The binder covers a patch of the target built mainly from two helical stretches and the loop after the second. From the first stretch come L10, T13, F14, N17 and M18, a mostly greasy face. The second supplies G30, S33, A34, A35 and L36, and leads into the acidic loop residues D37 and D39, with T40 and E41 just beyond. K5, D6 and E7 lie near the start of the chain, and Y82 lies near its end. The patch therefore offers oily ground beside negative charge.

The target is an HTH bat-type domain-containing protein from Nitrososphaerota, a phylum of archaea. The binder is an antibody Fv made of a heavy-chain domain, VH, and a light-chain domain, VL. Residues are numbered sequentially along each chain as shown, not by an antibody numbering scheme. Every structure here is a computed model, and every verdict on binding is inferred from such models; nothing was measured.

Target sequence: MVTEKDESTLLLTFLHNMGYVDEERAVEVGELSAALDLDTERVEEILRRLESDGYVARTRQRGGMVSFYLTGKGVIRVCSIYT

Starting design, VH and VL: VH: QVQLQESGGGLVQPRGSLKLSCAASGFTFSSSLMNWVRQAPGKGLEWVARINAASQGYATYYADSVRDRFTISRDDSQSMLYLQMNNLKTEDTGIYYCVRTVSVYDSNYWGQGTTLTVSS VL: DIQLTQSPSSLAVSAGEKVTMNCKSSQNPPFEILLSMLFAWYRQKPGQSPKLLIYWASTRASGVPDRFTGSGSGTDFTLTISSVQAEDLAVYYCKQTLFGTTFGGGTKLEIK

Structure prediction before any mutation:
């Protein structure tokens, strides 16, 4: 049962299914781009929008790379899409 | 307007080498994931290789059928994608497409293809 | 590695007939939802490069006629052409891009 068909939903679903749900379990933009075969600029644009809406948050992991994970609001959003 | 133009195909004997090129324009090449896809005569599409962007360390990936014989590379300053093909086999014969994926909603962009024939 | 198995490998129909072709993924749980989001159908007309028809398993790409319908869930996907026209002579490929790109073997459609 697919509800909202957009790239924001794709990213939210991927983050949830992979368990990227806290600062210790976050994904770098480049890894996310490669896993979904999407341009990095496009992924960054979507992540900025999701962050602005409070669905994802950024963190800086070892090595200094910016990474993203679902917030509690983001987890709720994903669950509401698929219920 | 996105354009992808492959070149460098030709007739090569088995165990020979050839380098394909793809000239890209109309998008930010340096942030894009780039792929080669091939199609043997009368056969289906086969993914060959991918090279990630600089932000991903230019990581490369290959189909098992070409691993250790083919090398994908890129030159971001010239917006060029390359495929160095060594130790060519007759089963490598086909049309080689340069392919960029932008987003799920936008069409993947395909070049017109360049033909490689490996024959004695 | 994920495999996409298309069936039939070829078929021939008369103009105006309905055509159904299938694609099955070897993808295992729990990624069925992501698989659907990253699942596409392409049409390759003779002498041309492939063109996107359907993405997200069921959404028509821009400019694709209403006679093309994508459907499916889980690991089984279907492309239907409700009333085949002469210009639909082509080979049709399914594709998925989750953790790497895989194409199906293609279904060749001929018009009698």
């Amino acid at each position: 049962m697919v509800t909202e068909k957009d790239e924001s939903t794709l990213l939210l679903t991927f983050l949830h299914n992979m368990g990227y749900v806290d600062e210790e379990r976050a994904v770098e933009v480049g890894e996310l781009s490669a896993a979904l075969d999407l341009d990095t600029e496009r992924v960054e644009e979507i992540l900025r929008r999701l962050e602005s809406d409070g669905y994802v948050a950024r963190t800086r992991q070892r090595g200094g790379m910016v990474s993203f994970y679902l917030t509690g609001k983001g987890v709720i959003r994903v669950c509401s899409i698929y219920t | 307007q996105v354009q992808l133009q492959e070149s460098g195909g030709g007739l090569v004997q088995p165990r020979g080498s050839l380098k394909l090129s793809c000239a890209a324009s109309g998008f930010t090449f340096s942030s894009s994931l780039m792929n080669w896809v091939r199609q043997a005569p009368g056969k289906g599409l086969e993914w060959v290789a991918r090279i990630n962007a600089a932000s991903q360390g230019y990581a490369t990936y290959y189909a098992d059928s070409v691993r250790d014989r083919f090398t994908i590379s890129r030159d971001d300053s010239q917006s060029m994608l390359y495929l160095q093909m060594n130790n060519l086999k007759t089963e490598d014969t086909g049309i080689y497409y340069c392919v960029r994926t932008v987003s799920v909603y936008d069409s993947n962009y395909w070049g017109q293809g360049t033909t490689l024939t490996v024959s004695s | 590695d994920i495999q996409l198995t298309q069936s039939p490998s070829s078929l021939a129909v008369s103009a105006g007939e309905k055509v159904t072709m299938n694609c099955k993924s070897s993808q295992n749980p729990p990624f069925e939802i992501l698989l659907s989001m990253l699942f596409a159908w392409y049409r390759q007309k003779p002498g041309q490069s492939p063109k996107l028809l359907i993405y997200w398993a069921s959404t028509r790409a821009s400019g694709v006629p209403d006679r093309f319908t994508g459907s499916g869930s889980g690991t089984d996907f279907t492309l239907t052409i409700s009333s085949v026209q002469a210009e639909d002579l082509a080979v049709y490929y399914c594709k998925q891009t989750l953790f790497g790109t895989t194409f199906g073997g293609g279904t060749k459609l001929e018009i009698k």

In the starting model, VL supplies most of the oily contact. F31, I33, L34, M37 and L38 in CDR-L1 and F99 in CDR-L3 meet the target's helices and Y82, while W56 in CDR-L2 rests on K5, D6 and L10. VH handles much of the polar side: R100 forms a salt bridge with target D39, and T101 hydrogen-bonds to D37. Each design below is compared with the running best, which at first is this starting design.

The first design carries VL L38M, in CDR-L1. Predicted binding is weaker, and the starting design remains the running best. L38 packs against target L10; the modelled placement of the methionine is too uncertain to read its contacts. Both side chains are hydrophobic, so greasiness alone does not account for the loss, and the contacts leave it unexplained.

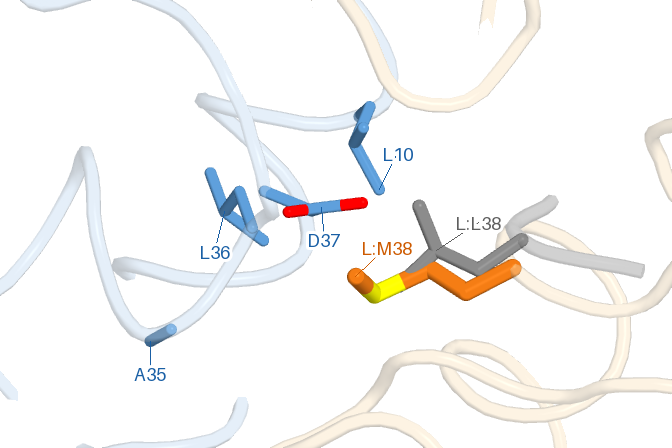
VL L38M, with the old side chain in gray, the new one in orange and target residues L10, A35, L36 and D37 in blue. Here and below, any dashes link polar atoms that lie close in one sampled model; some don't hold up in repeat predictions, and the text doesn't count them.

Next come VH L33N + VH R100Q + VL L98I, a design with a large predicted loss; it is set aside. In the running best, VH L33 in CDR-H1 packs against target A34, R100 in CDR-H3 pairs with D39, and VL L98 in CDR-L3 only grazes A35. No reliable pose shows what replaces these contacts. Glutamine has no charge, so R100Q cannot keep the salt bridge, which probably contributes, though the three substitutions cannot be separated.

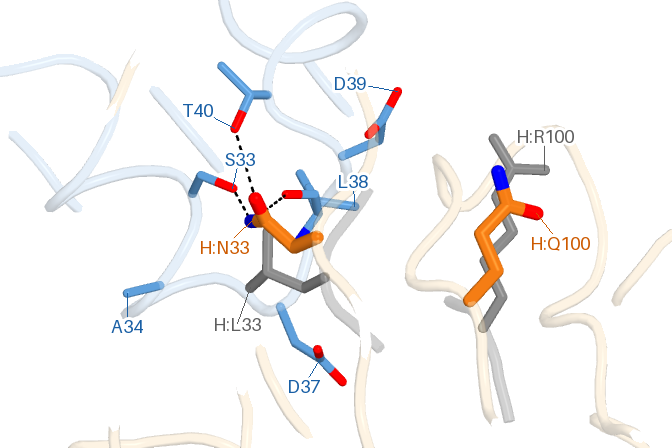
VH L33N and R100Q beside target residues S33, A34, D37, L38, D39 and T40.

VL L98Y is made alone, and it too brings a large predicted loss, leaving the running best unchanged. The leucine has only a light contact with target A35, so little visible contact was at stake. Tyrosine is bulkier and carries a polar hydroxyl, and a plausible inference is that this spot has no room for it. The model does not place the new side chain dependably enough to confirm that.

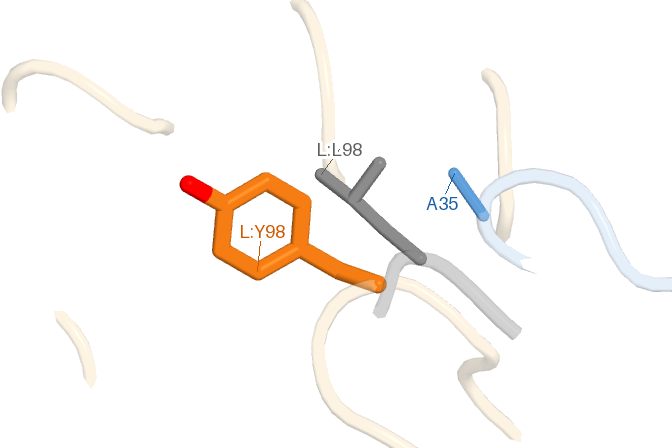
VL L98Y laid onto the earlier design's pose, with target residue A35.

The next design combines VH S32G + VL L38I + VL S58P. Its predicted binding is weaker, and it is not carried forward. VH S32 hydrogen-bonds to target D39 and VL S58 to K5; neither glycine nor proline has a side chain that can do the same. VL L38I keeps a hydrophobic residue opposite L10, but in another shape. The loss of polar side chains may matter, yet the new pose is uncertain and the blame cannot be divided.

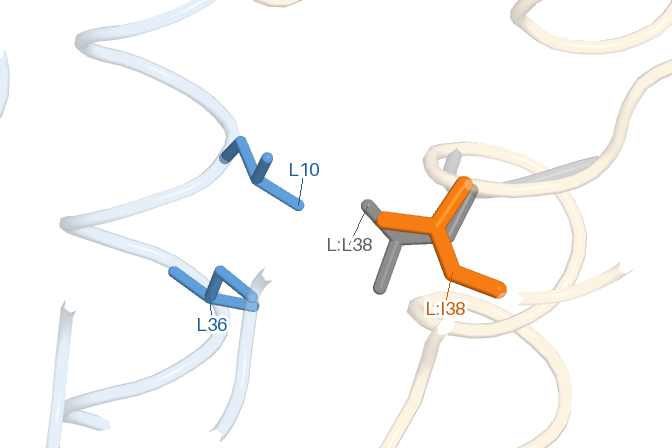
VL L38I near target residues L10 and L36.

VH N52Q, in CDR-H2, is a single substitution with a predicted gain, and it becomes the running best. Asparagine 52 only brushes target A34. Glutamine, one carbon longer, packs against G30, hydrogen-bonds to its backbone, and also hydrogen-bonds to S33 and T40. Extra reach is the likely reason. Around it, the backbone of VH L33 gains a hydrogen bond to D39, N35 gains one to D37, and R50 packs against A34, while VH Q56 gives up its hydrogen bond to T40.

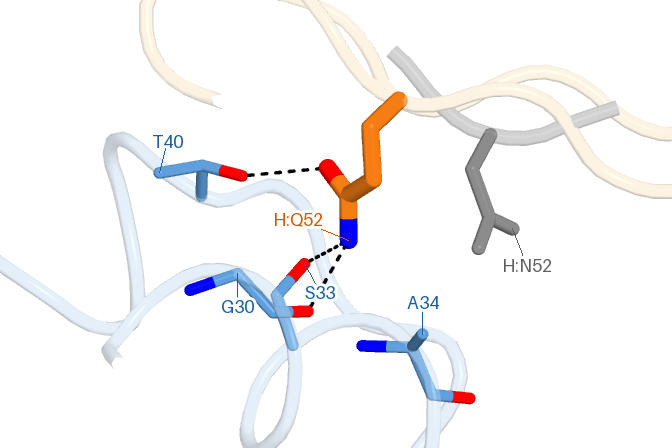
VH N52Q with target residues G30, S33, A34 and T40.

VH A53P + VL T97S follow, and predicted binding is stronger again; both substitutions enter the running best. VH A53, in CDR-H2, has no steady contact with the target, whereas proline packs against T40. In CDR-L3, VL T97 packs against D37, and the smaller serine merely skims A35, L36 and D37. The new proline contact is a reasonable candidate for the gain, but the pair was not split, so neither change earns the credit.

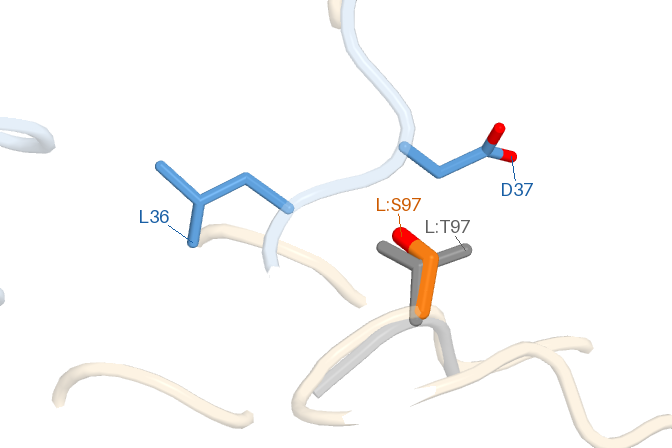
VL T97S near target residues L36 and D37.

A triple design, VH Q52L + VH Y105S + VL E32D, comes out about level with the running best, which stays in place. Leucine at VH 52 still packs against target G30 but gives up glutamine's hydrogen bonds to G30 and T40. In CDR-H3, VH Y105 packs against E7, and serine only grazes it. VL position 32 has no steady target contact with either acid. Opposing effects may cancel here, but the combination cannot show it.

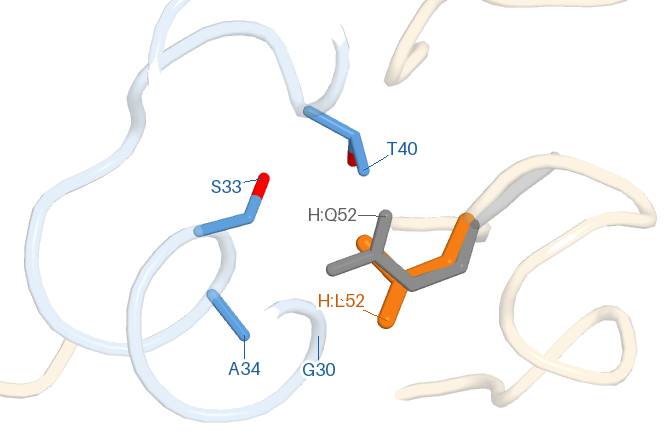
VH Q52L with target residues G30, S33, A34 and T40.

VL L38E puts a negative charge in CDR-L1, and predicted binding is weaker; the running best keeps its leucine. The glutamate still packs against target L10 and also reaches L36, so contact is not missing. Its character is the likelier problem, since a charged group gains little from two oily leucines. Contacts by VL F31 and L34 with N17, and by VH R50 with D37, disappear as well.

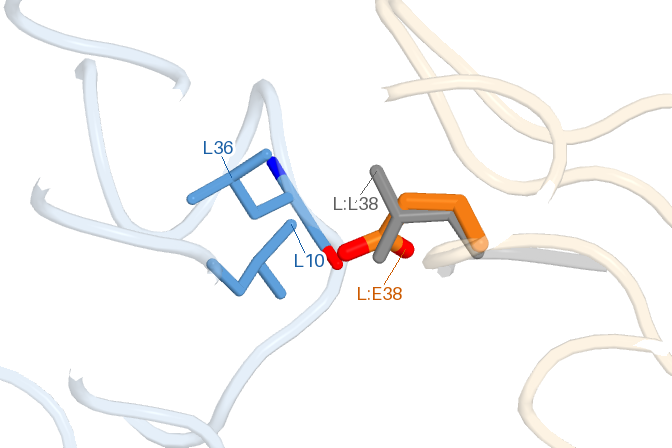
VL L38E near target residues L10 and L36.

With VL P30G + VL L38S + VL T101R, the predicted loss is large, and the design is dropped. VL P30 only touches target N17 lightly, and T101 does the same at D37, while L38 packs against L10. Serine is smaller and more polar than leucine, a likely handicap beside L10. Arginine could in principle attract D37, but no dependable pose shows it doing so, and the three effects remain entangled.

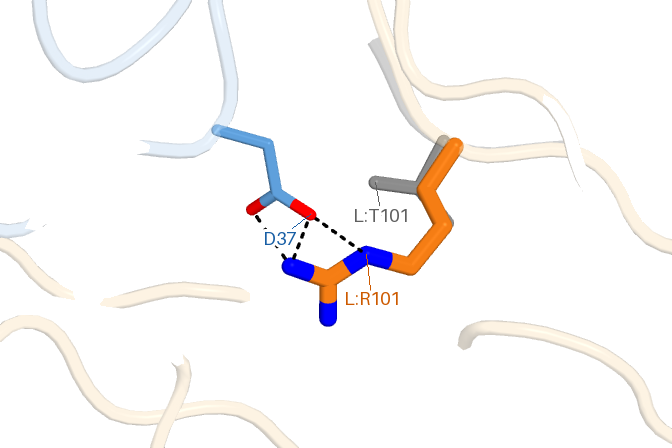
VL T101R near target residue D37.

VL L34M, another single substitution in CDR-L1, gives weaker predicted binding and is not kept. L34 packs against target T13, F14 and N17. Methionine keeps T13 and F14 and adds L10, but loses N17, and neighboring VL M37 loses its packing against T13. The trade is close on contacts alone; the longer, more flexible side chain may simply fit less well.

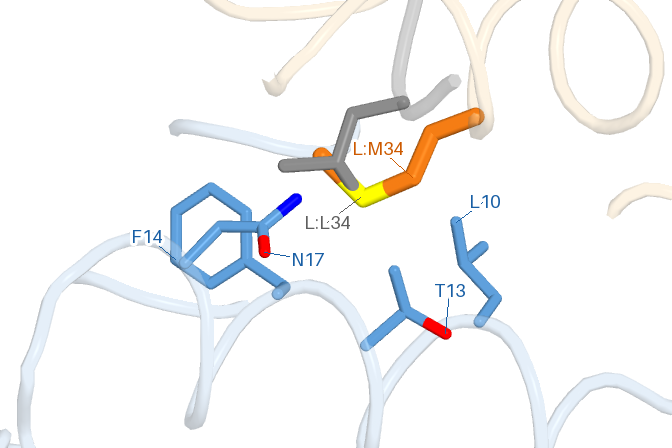
VL L34M with target residues L10, T13, F14 and N17.

VH S31Y + VH L33Y + VH P53A yield a predicted loss, so the running best stands. Tyrosine 33 makes several new contacts, including hydrogen bonds to target D37 and to the backbone of D37 and L38. Against that, S31's hydrogen bond to E41 goes, alanine 53 loses proline's packing on T40, VH R50 no longer packs against A34 or D37, and Q52 no longer packs against G30. The added bulk in CDR-H1 may disturb its neighbors, though the design does not isolate it.

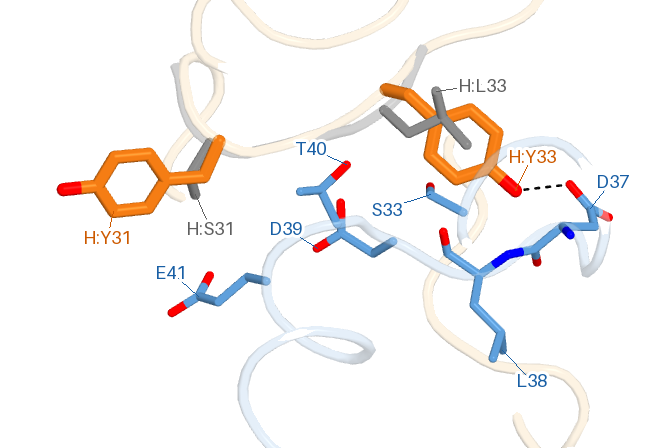
VH S31Y and L33Y with target residues S33, D37, L38, D39, T40 and E41.

Three CDR-L3 changes, VL S97M + VL F99I + VL G100W, together produce a large predicted loss and are rejected. Methionine 97 packs against target D37, and tryptophan 100 against A34 and A35, so two positions gain contact. F99, however, packs against F14 and M18 and shares a backbone hydrogen bond with A35; isoleucine keeps only M18. The loss of an aromatic ring beside F14 is a plausible contributor. Across the interface, VH V102 also loses its backbone hydrogen bond with D39.

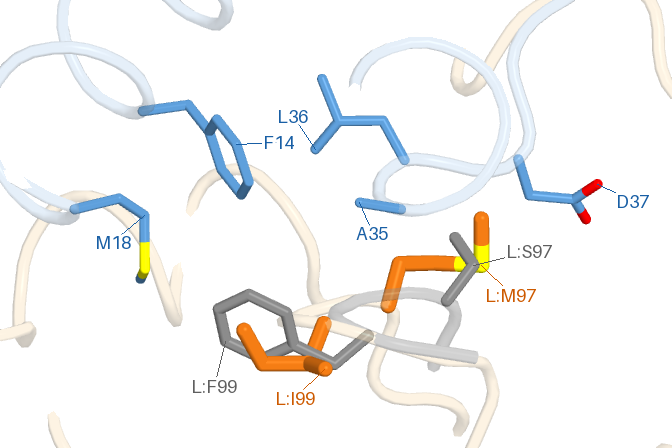
VL S97M and F99I with target residues F14, M18, A35, L36 and D37.

VL S58G, in CDR-L2, leaves predicted binding essentially unchanged, and the running best retains serine. By this stage S58 only grazes target K5, and glycine does the same. With so little side-chain contact to lose, a flat result is unsurprising.

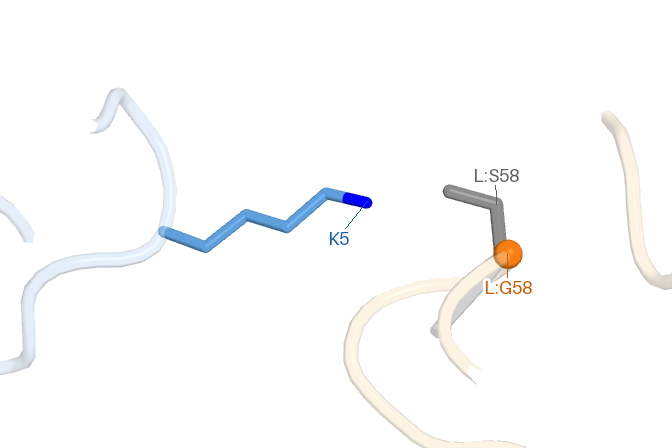
VL S58G near target residue K5.

VL I33T + VL S97V bring a predicted loss and are not carried forward. Threonine 33 still packs against target Y82, as isoleucine did, and valine 97 packs against L36 and D37 where serine only skimmed them. Elsewhere VL F99 loses its packing on F14, while a few other contacts appear. Threonine's greater polarity may suit Y82 less well, but the contact changes do not settle the matter.

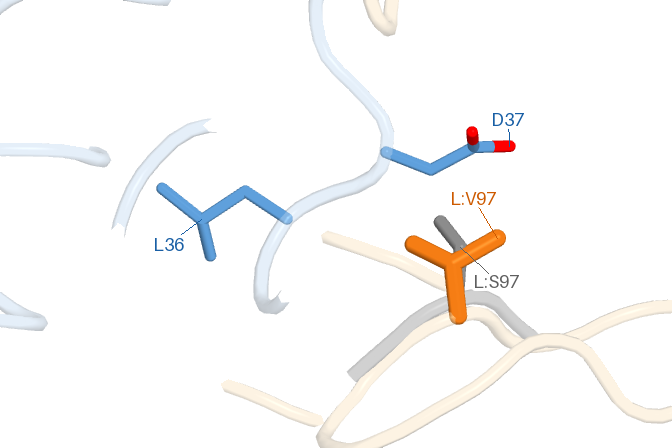
VL S97V near target residues L36 and D37.

VL L34G removes the side chain at a CDR-L1 position, and predicted binding is weaker; leucine stays. The old residue packs against target T13, F14 and N17, whereas glycine only grazes N17. Lost hydrophobic bulk is the natural inference. New packing by VH S31 on E41, VL L38 on L36 and VL F99 on A35 does not make up for it.

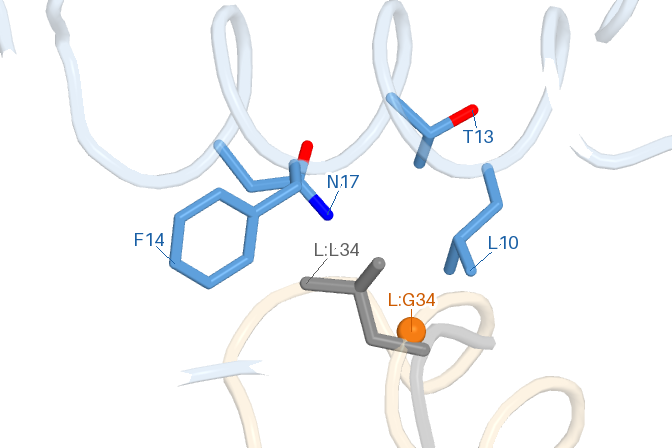
VL L34G with target residues L10, T13, F14 and N17.

VH Q52L now appears without companions, and it gives a predicted gain and becomes the running best. Leucine gives up glutamine's hydrogen bonds to target G30 and T40 but still packs against G30. Nearby, VH L33 shifts its packing from D37 to S33, and T101 adds packing on L38. Perhaps an oily side chain that reaches G30 is enough here, without the cost of burying a polar group.

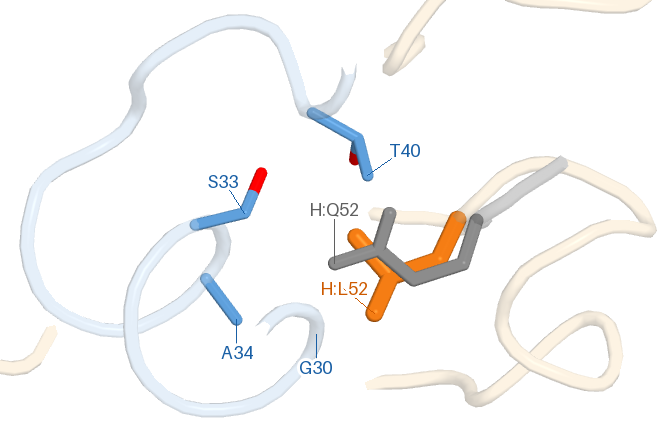
VH Q52L with target residues G30, S33, A34 and T40.

VL L38M + VL W56N + VL S58D cause a large predicted loss, and the running best is unchanged. Aspartate 58 forms a salt bridge with target K5, and methionine 38 packs against both L10 and L36. Asparagine 56, though, keeps tryptophan's contact with K5 and loses the one with D6. Giving up a large aromatic surface probably hurts, and the new salt bridge does not rescue the combination.

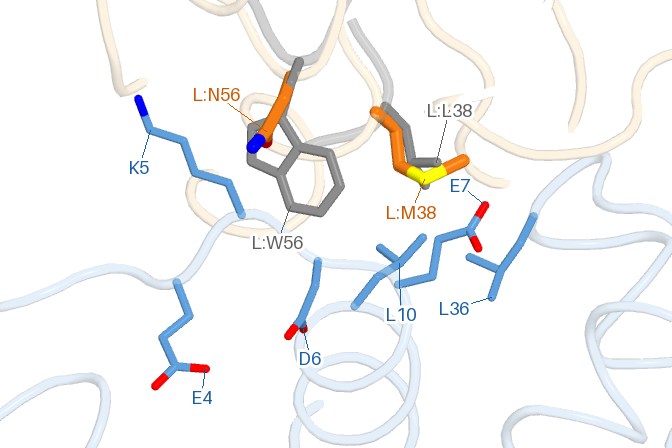
VL L38M and W56N with target residues E4, K5, D6, E7, L10 and L36.

VH Y105S + VH N108G + VL G100P give stronger predicted binding, and all three join the running best. VH Y105 packs against target D6 and E7 and hydrogen-bonds to the backbone of E7; serine only grazes E7. VH N108 and VL G100 make slight contacts, with D37 and A35, that vanish. VL L38 gains packing on L36, W56 on L10 and L98 on M18, while VH Q56, VH T101 and VL L34 each lose a contact. The direct contacts do not explain the gain, and no single substitution can claim it.

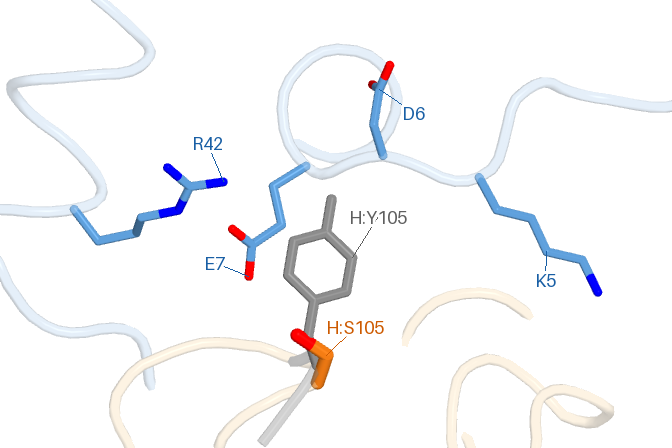
VH Y105S with target residues K5, D6, E7 and R42.

This last running best is the overall best. Relative to the starting design it carries VH N52L, A53P, Y105S and N108G, and VL T97S and G100P, and its predicted gain over the start is large.

Final design, VH and VL: VH: QVQLQESGGGLVQPRGSLKLSCAASGFTFSSSLMNWVRQAPGKGLEWVARILPASQGYATYYADSVRDRFTISRDDSQSMLYLQMNNLKTEDTGIYYCVRTVSVSDSGYWGQGTTLTVSS VL: DIQLTQSPSSLAVSAGEKVTMNCKSSQNPPFEILLSMLFAWYRQKPGQSPKLLIYWASTRASGVPDRFTGSGSGTDFTLTISSVQAEDLAVYYCKQSLFPTTFGGGTKLEIK

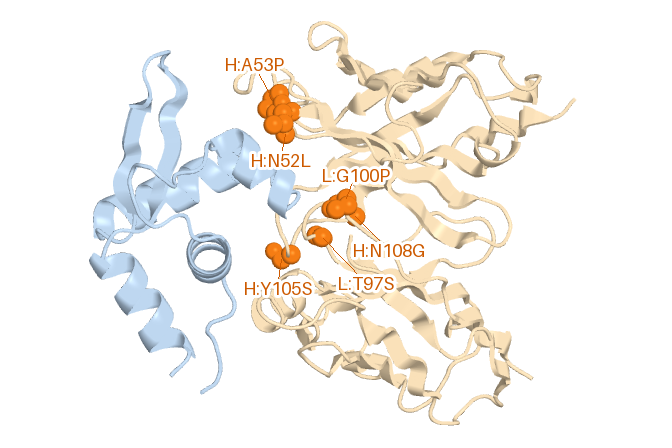
The whole final complex, with the target in pale blue, the binder in pale orange and the side chains that differ from the start as orange spheres.

What this target wants, as far as the predictions go, is an oily VL surface against its helices and a more polar VH surface against its acidic loop. VL 34 and 38 favor leucine. At 34, both methionine and glycine are predicted to weaken binding on their own; at 38, methionine and glutamate do so alone, and isoleucine and serine appear only in losing combinations. VL 98 also favors leucine, with tyrosine clearly disfavored. Aromatic residues at VL 56, over K5, D6 and L10, and at VL 99, beside A35, look worth keeping, although their replacements were tested only in company.

On VH, position 52 favors a side chain long enough to reach G30: glutamine improves on asparagine, and leucine improves on glutamine. R100 keeps its salt bridge with D39 in the final model, and R50 forms another with D37, which makes positive charge a sensible match for this loop. The case for R100 rests partly on a combined design, and R50 was never varied. Proline at VH 53 and serine at VH 105 belong to favored combinations, but their separate effects are unknown.

The predictions advise against putting charge at VL 38, trimming VL 34, or adding bulk at VL 98. They also caution against counting contacts: VL L38E kept its packing and lost ground, while VH Q52L gave up hydrogen bonds and gained. VL 58 tolerates glycine, so its link to K5 seems to matter less than the oily core.